User: A lone tryptophan sits among the acidic and hydrophobic side chains of this site on a DUF86 domain-containing protein from Microbacteriaceae.

The target is: MSFEPVPRRDAADRPRHDLANLQDELRRIERRLEERVVGGDRAVFLDGSDSYDAASMAVVRLHGVLERREYAFLLDAVSDTEMRAISTIRNTVSHGGYRSMDDESFWETATLQLPDLVLRLIARADAEPGASGR

The starting nanobody is: QVQLQESGGGLVQAGGSLRLSCAASGITSSNKQMAWYRQTPGKQRERIAIILSNGRTFYVDSVKGRFTISRDDAKNTMYLQMNSLIPEDTAVYYCNLYLYSRDDWEQFWGRGTQVTVSS

A model of the two together, with the target as the first chain:
Amino acid sequence: MSFEPVPRRDAADRPRHDLANLQDELRRIERRLEERVVGGDRAVFLDGSDSYDAASMAVVRLHGVLERREYAFLLDAVSDTEMRAISTIRNTVSHGGYRSMDDESFWETATLQLPDLVLRLIARADAEPGASGR
Amino acid sequence: QVQLQESGGGLVQAGGSLRLSCAASGITSSNKQMAWYRQTPGKQRERIAIILSNGRTFYVDSVKGRFTISRDDAKNTMYLQMNSLIPEDTAVYYCNLYLYSRDDWEQFWGRGTQVTVSS
Repeated sequence: MSFEPVPRRDAADRPRHDLANLQDELRRIERRLEERVVGGDRAVFLDGSDSYDAASMAVVRLHGVLERREYAFLLDAVSDTEMRAISTIRNTVSHGGYRSMDDESFWETATLQLPDLVLRLIARADAEPGASGR
Repeated sequence: QVQLQESGGGLVQAGGSLRLSCAASGITSSNKQMAWYRQTPGKQRERIAIILSNGRTFYVDSVKGRFTISRDDAKNTMYLQMNSLIPEDTAVYYCNLYLYSRDDWEQFWGRGTQVTVSS
């Protein structure tokens, strides 16, 4: 989470820019999961596979979104259990995805829980005042 | 309480078709994902098709182009249309429901329906 204020030309413009960036990032995460992960075969979901790498990056990006102070309003849409799962996976991926990763759990998280969570986050961001519609 | 009831299984000749149904009762949340799994003796259940809460569908390669998952929300019923069946499709097919509510994910399973494809 960033704690330092950024100089502003106009306070109203700053939140709109931040919110548009959030909406773009969340949709990018959604597409990554849906296009490269959800329809995959569990048998090929192993360290080094395309779907495993795509799922890993989706978690890293999602964790990055949820850490940002300006996006703290999103936390109303995330359970403590989900947040812990995201943090656990991100920490394991950052340390090289060693044998500490429970690949069955990771696959279930990436193909069942995360697609729904990301959709809830998109809906929450779209409902925020100042959100750009499509 | 949530209950899932599969129907439509049976014996079919290779090249034939079946349509499985999964009727769900007791659902109070619209935030749901539904899937079909299958299991052969001695192996773990394999998820073969899923429909996400936004309605998008996904399939494993072994069934793509042959099977179609769909959902009728008004009837709380999910379907699996199975075409061009081969003996390797012989399995018990399970309906799966995955719900998000109140800081928890809940998973529900049907009892399964046998599909047997004879050569």

How do they meet?

Reply: The structures here are computed, so every effect on binding is a prediction rather than a measurement. Numbering runs sequentially along each chain, with no antibody scheme.

That tryptophan, target Trp107, lies against the nanobody's framework Arg47. In CDR2, Arg56 forms a salt bridge with target Glu34, and Phe58 rests on Glu34 and Val38. In CDR3, Tyr98 meets target Leu112 and Gln113, Tyr100 meets Ser79 and Arg120, and Trp105 lies over Gln113 and Asp116 while hydrogen-bonding to Glu82. This design is our first reference.

User: Is binding diminished in the Arg56Ser, Tyr100Lys, Trp105Ile variant?

Reply: Yes, it is predicted to be greatly diminished, and no reliable binding pose emerges. Serine cannot reproduce the salt bridge to target Glu34, and CDR3 gives up aromatic contacts. Any of these losses could be responsible.

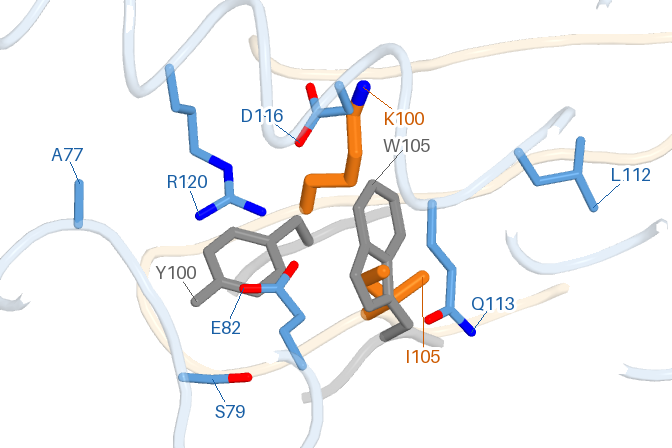
Trp105Ile and Tyr100Lys overlaid on the reference pose near target Glu82, Gln113 and Arg120, with old side chains gray, new ones orange and target residues blue. In every panel, a dashed line is a polar contact in that particular model; the description keeps to bonds found in a majority of the models.

User: Do Ile50Tyr, Asp103Asn and Trp105Arg strengthen or weaken the complex?

Reply: They weaken the modelled complex severely, leaving its arrangement uncertain. Binder Ile50 only grazes target Val38, Thr111 and Leu112, and Asp103 is similarly peripheral near Ser79. Tyrosine may be too bulky at 50, or arginine a poor substitute for the tryptophan ring.

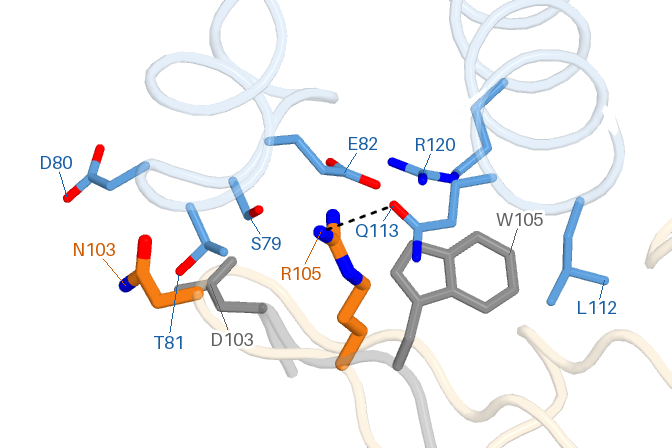
Trp105Arg and Asp103Asn near target Ser79, Thr81 and Glu82.

User: Would swapping the reference for the Phe58Ser, Tyr100Pro, Asp103Ser variant improve our hit?

Reply: No, a large setback is predicted, with no dependable pose. The rings that cover target Val38 and Arg120 disappear, and proline may also distort CDR3.

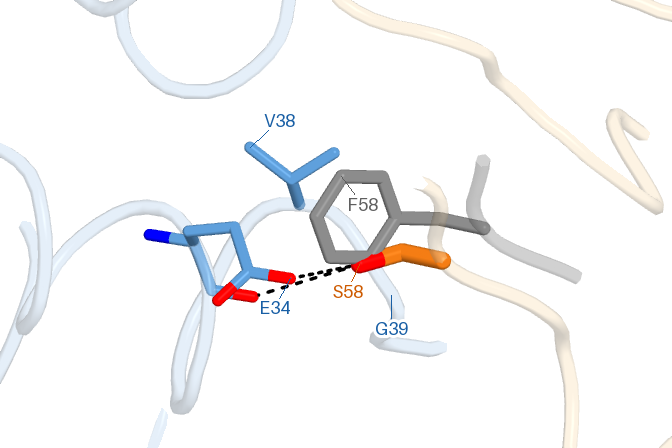
Phe58Ser beside target Glu34, Val38 and Gly39.

User: Is binding diminished with Arg56Ile and Phe58Thr?

Reply: Yes, sharply, according to the prediction, which cannot place this variant with confidence. Both original CDR2 residues contact target Glu34, so the salt bridge, the neighboring ring or both probably help anchor the nanobody.

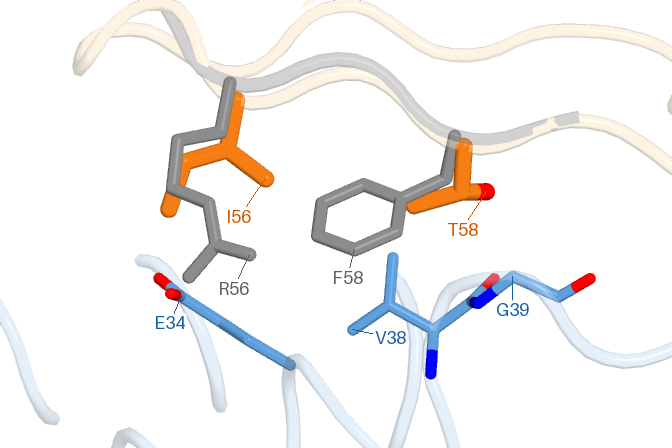
Phe58Thr and Arg56Ile overlaid on the reference pose by target Glu34 and Val38.

User: Do Leu99Val, Tyr100Arg and Trp105Tyr strengthen or weaken the complex?

Reply: They are predicted to strengthen it, and this variant becomes the reference. Binder Arg100 trades contact with target Ser79 for a salt bridge to Glu82, though it lies against the like-charged Arg120. Tyr105 keeps tryptophan's partners and adds hydrogen bonds to target Asp116, Arg120 and the Gln113 backbone. A hydroxyl can both donate and accept, which plausibly suits this patch of mixed charge. Position 99 makes no lasting contact either way, and no single mutation can be credited.

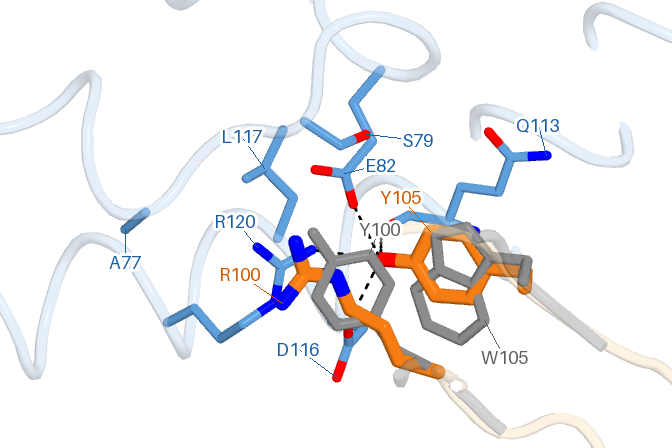
Trp105Tyr and Tyr100Arg among target Glu82, Asp116 and Arg120.

User: Would adopting Tyr98Phe with Arg100Leu improve our hit?

Reply: No, it is computed to be a lateral change, so the reference stays. Phe98 still lies on target Leu112 and Gln113 but lacks the hydrogen bond to Gln113. Leu100 loses the Glu82 salt bridge and settles against target Asp116 and Arg120. Relief of charge repulsion may offset that loss.

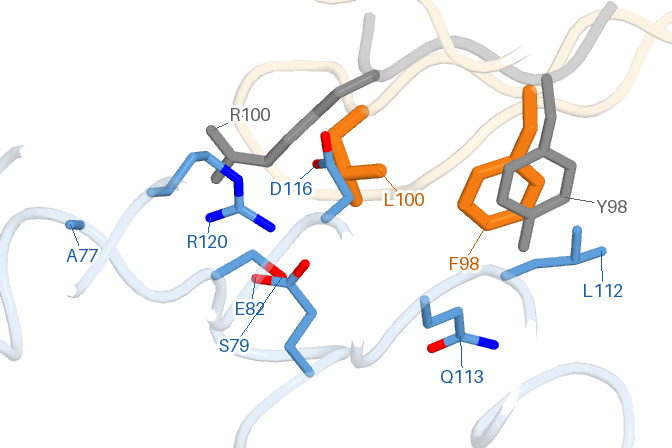
Arg100Leu and Tyr98Phe near target Glu82, Leu112 and Arg120.

User: Is binding diminished in the Leu52Val, Tyr98Gly, Asp103Asn variant?

Reply: Yes, predicted binding falls steeply, and no trustworthy pose remains. Glycine removes the ring over target Leu112 and Gln113, valine shortens the side chain touching Pro115, and asparagine neutralizes the one beside Ser79. Lost hydrophobic contact is a likely cause.

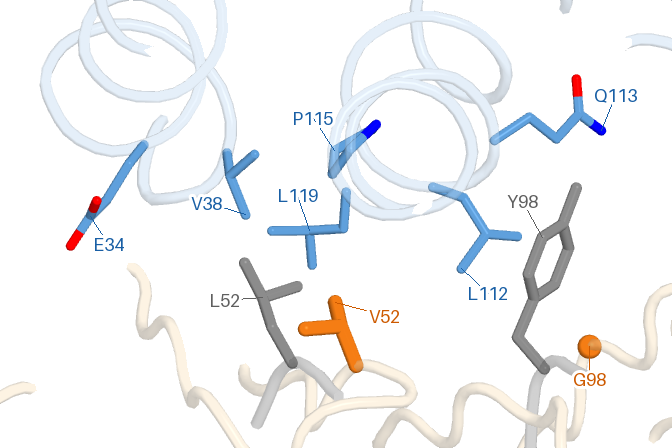
Leu52Val and Tyr98Gly by target Leu112, Gln113 and Pro115.

User: Do Tyr98Phe and Tyr105Thr strengthen or weaken the complex?

Reply: They do neither in the model, and the reference stands. Thr105 replaces tyrosine's broad network with a hydrogen bond to target Gln113, while Phe98 loses its own hydrogen bond but extends to Asp116. The contacts do not fully explain why so little changes.

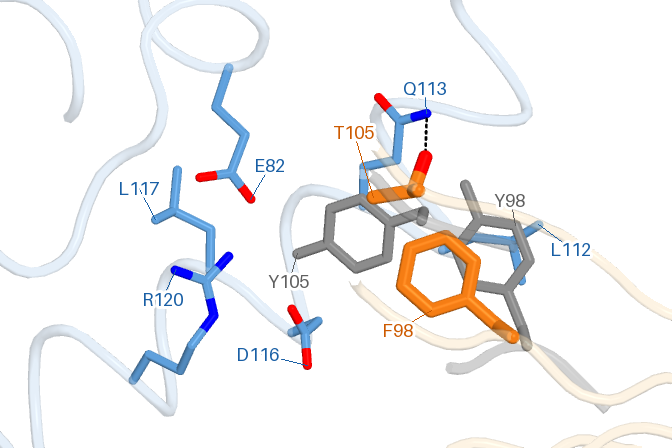
Tyr105Thr and Tyr98Phe near target Gln113 and Asp116.

User: Would switching to the Tyr98Phe, Glu106Gln variant improve our hit?

Reply: Yes, an improvement is predicted, and both mutations join the reference. Phe98 stays on target Leu112 and Gln113 without the hydrogen bond, and residue 106 has no persistent contact before or after. Elsewhere, binder Asn54 gains a hydrogen bond to target Glu30, while binder Gln33 loses its packing against Leu112. Removing a negative charge might help against this acidic site, but that is an inference.

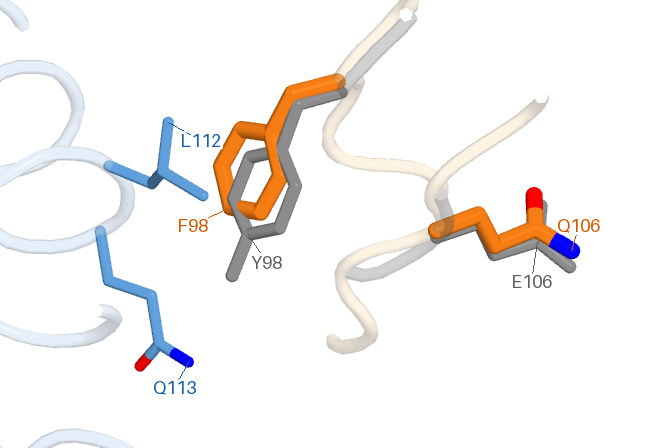
Tyr98Phe and Glu106Gln with target Leu112 and Gln113.

User: Is binding diminished with Asn54Asp and Asp103Glu?

Reply: Yes, it is expected to be much diminished. Binder Asn54 hydrogen-bonds to target Glu30 and Glu34, whereas aspartate keeps only the Leu119 contact and is probably repelled by those carboxylates. Glu103 merely brushes target Ser79, where Asp103 sits closely. Binder Leu52 also loses Glu34, and a new salt bridge from Arg56 to Glu30 does not compensate.

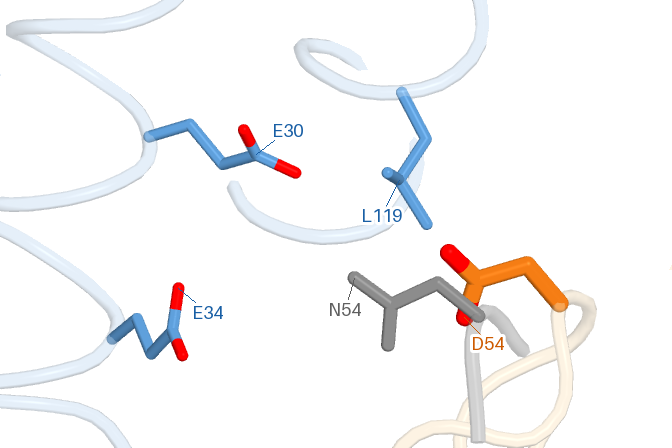
Asn54Asp beside target Glu30, Glu34 and Leu119.

User: Do Thr57Pro and Asp104Glu strengthen or weaken the complex?

Reply: They strengthen it in the prediction, and both are carried into the reference. Neither position touches the target consistently, before or after, so contacts offer no explanation. Proline might stiffen CDR2 between Arg56 and Phe58, but its effect is not isolated.

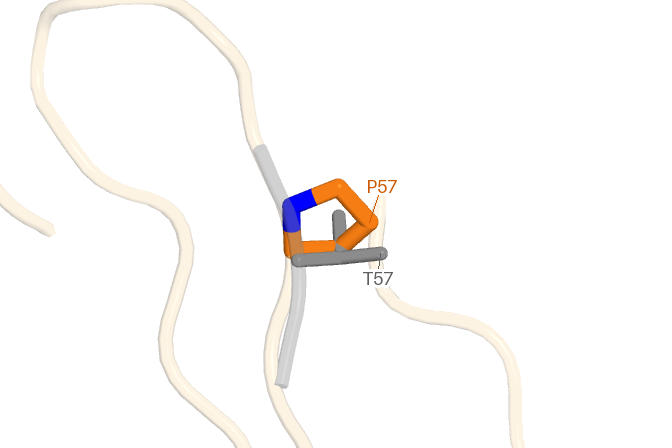
Thr57Pro, with no target residue close enough to draw.

User: Would replacing the reference with the Gln33Lys, Arg100Tyr variant improve our hit?

Reply: No, it is a major predicted setback. In CDR1, Lys33 gains a salt bridge to target Asp116 but gives up glutamine's hydrogen bond to the Leu112 backbone. Tyr100 touches target Glu82 and Arg120 without a salt bridge. Binder Leu52 also loses Pro115, and Asn54 its bond to Glu34, suggesting that CDR2 is seated less well.

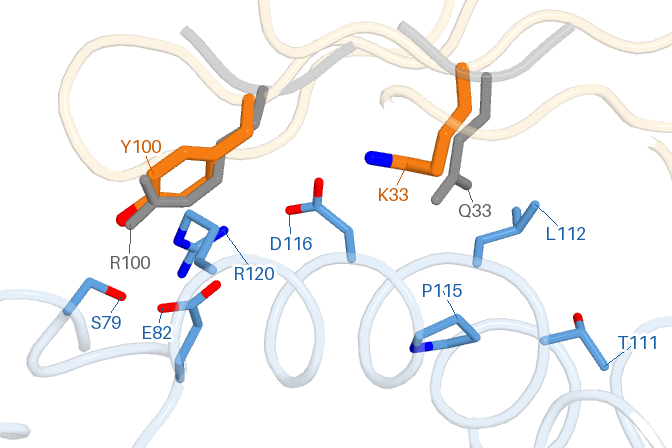
Arg100Tyr and Gln33Lys near target Glu82, Leu112 and Asp116.

User: Is binding diminished in the Tyr59Arg, Tyr105Phe variant?

Reply: Yes, modelled binding is diminished. Phe105 still covers target Gln113 and Asp116, but the hydrogen bonds to Glu82, Asp116 and Arg120 vanish. Binder residue 59 only skims target Gly39 in either form, so the missing hydroxyl at 105 is the likelier cause.

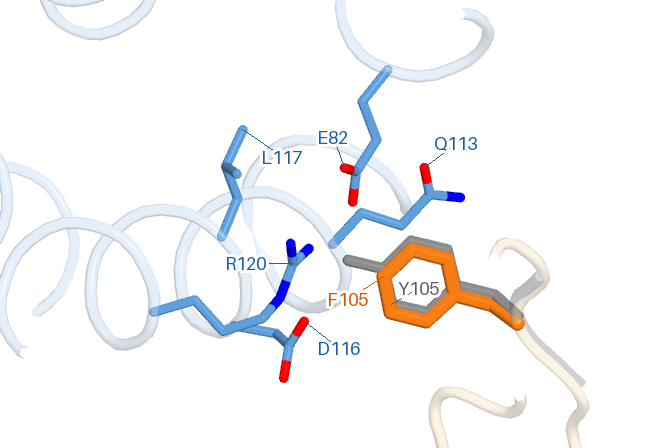
Tyr105Phe among target Glu82, Asp116 and Arg120.

User: Do Ile50Arg and Tyr59Thr strengthen or weaken the complex?

Reply: They are predicted to weaken it greatly, with no convincing pose. Both original residues touch the target only lightly. However, Ile50 lies near target Val38, Thr111 and Leu112, where a long, charged side chain may be hard to accommodate.

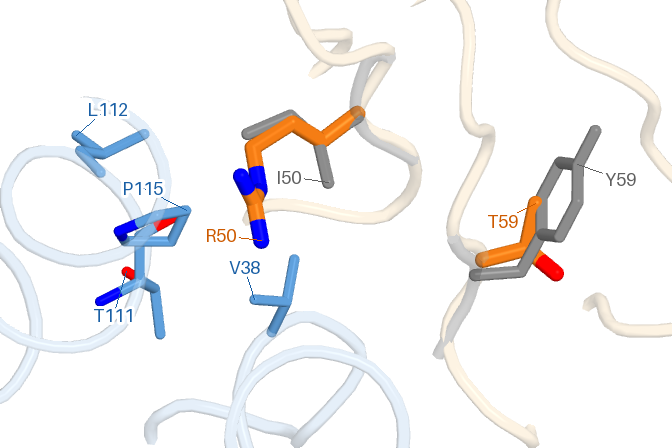
Ile50Arg and Tyr59Thr overlaid on the reference pose near target Val38, Thr111 and Leu112.

User: Would taking Arg100Pro with Tyr105Phe improve our hit?

Reply: No, the computed setback is large. Pro100 touches target Asp116 instead of Glu82 and Arg120, and Phe105 retains only Gln113. Binder Asp103 slips off target Ser79, although Arg102 gains a backbone hydrogen bond there. Neither mutated position now holds Glu82, which may account for the drop.

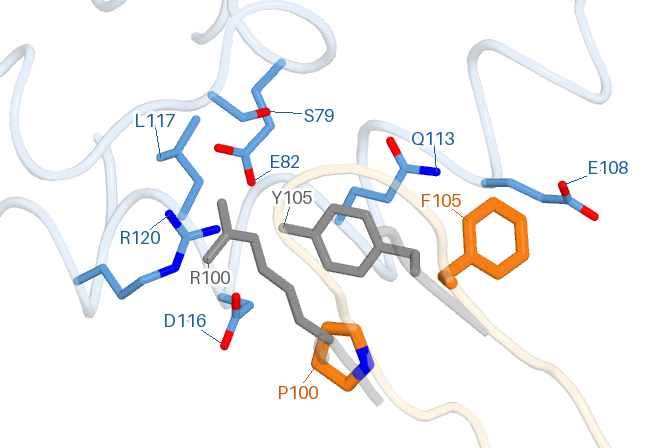
Tyr105Phe and Arg100Pro near target Ser79, Glu82 and Asp116.

User: Is binding diminished when Phe98Tyr accompanies Arg100Pro and Tyr105Phe?

Reply: Yes, predicted binding is far below the reference. Tyr98 rests on target Leu112 and Gln113 as phenylalanine does, without regaining its hydrogen bond. Pro100 and Phe105 again forfeit the polar contacts around target Glu82, probably the main cost, and binder Asn54 loses its bond to Glu34.

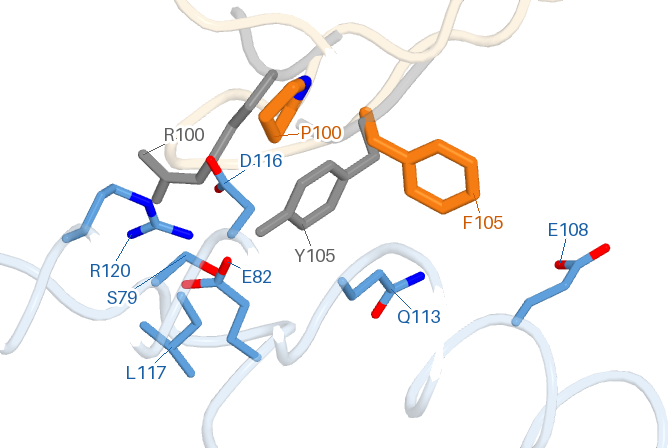
Tyr105Phe and Arg100Pro with target Glu82, Gln113 and Arg120.

User: Which design comes out best overall?

Reply: The reference carrying Thr57Pro, Tyr98Phe, Leu99Val, Tyr100Arg, Asp104Glu, Trp105Tyr and Glu106Gln. It is predicted to bind far better than the start, with a confidently modelled interface.

Its sequence is: QVQLQESGGGLVQAGGSLRLSCAASGITSSNKQMAWYRQTPGKQRERIAIILSNGRPFYVDSVKGRFTISRDDAKNTMYLQMNSLIPEDTAVYYCNLFVRSRDEYQQFWGRGTQVTVSS

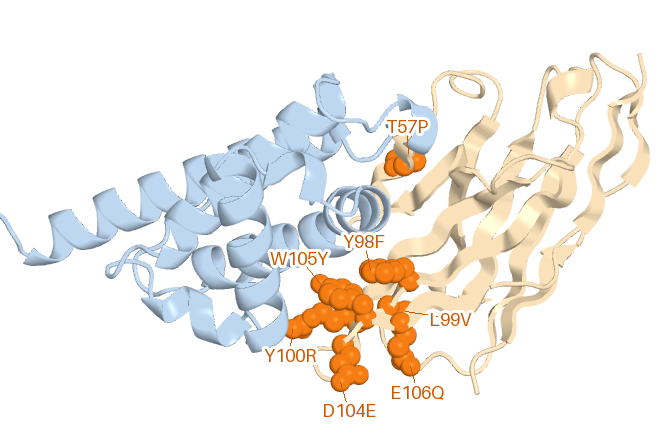
The whole final complex, with the target pale blue, the binder pale orange and side chains that differ from the start as orange spheres.

User: What does this target want from a binder?

Reply: Facing target Glu30 and Glu34, the predictions favor positive charge and hydrogen-bond donors, supplied by binder Arg56 and Asn54. They favor hydrophobic cover alongside: Phe58 on target Val38, Leu52 on Pro115, and a ring at 98 on Leu112. Binder Gln33 and Arg47 add hydrogen bonds to the target backbone, though Arg47 is never varied.

Around target Glu82, Asp116 and Arg120, the favored pair is binder Arg100 and Tyr105. There is some latitude, since leucine at 100 or threonine at 105 is tolerated alongside Phe98.

The predictions argue against an acid at 54, lysine at 33, bulky residues at 50, small ones at 58 or 98, proline at 100 and phenylalanine at 105. Each warning comes from combined mutations, so the individual effects remain inferences.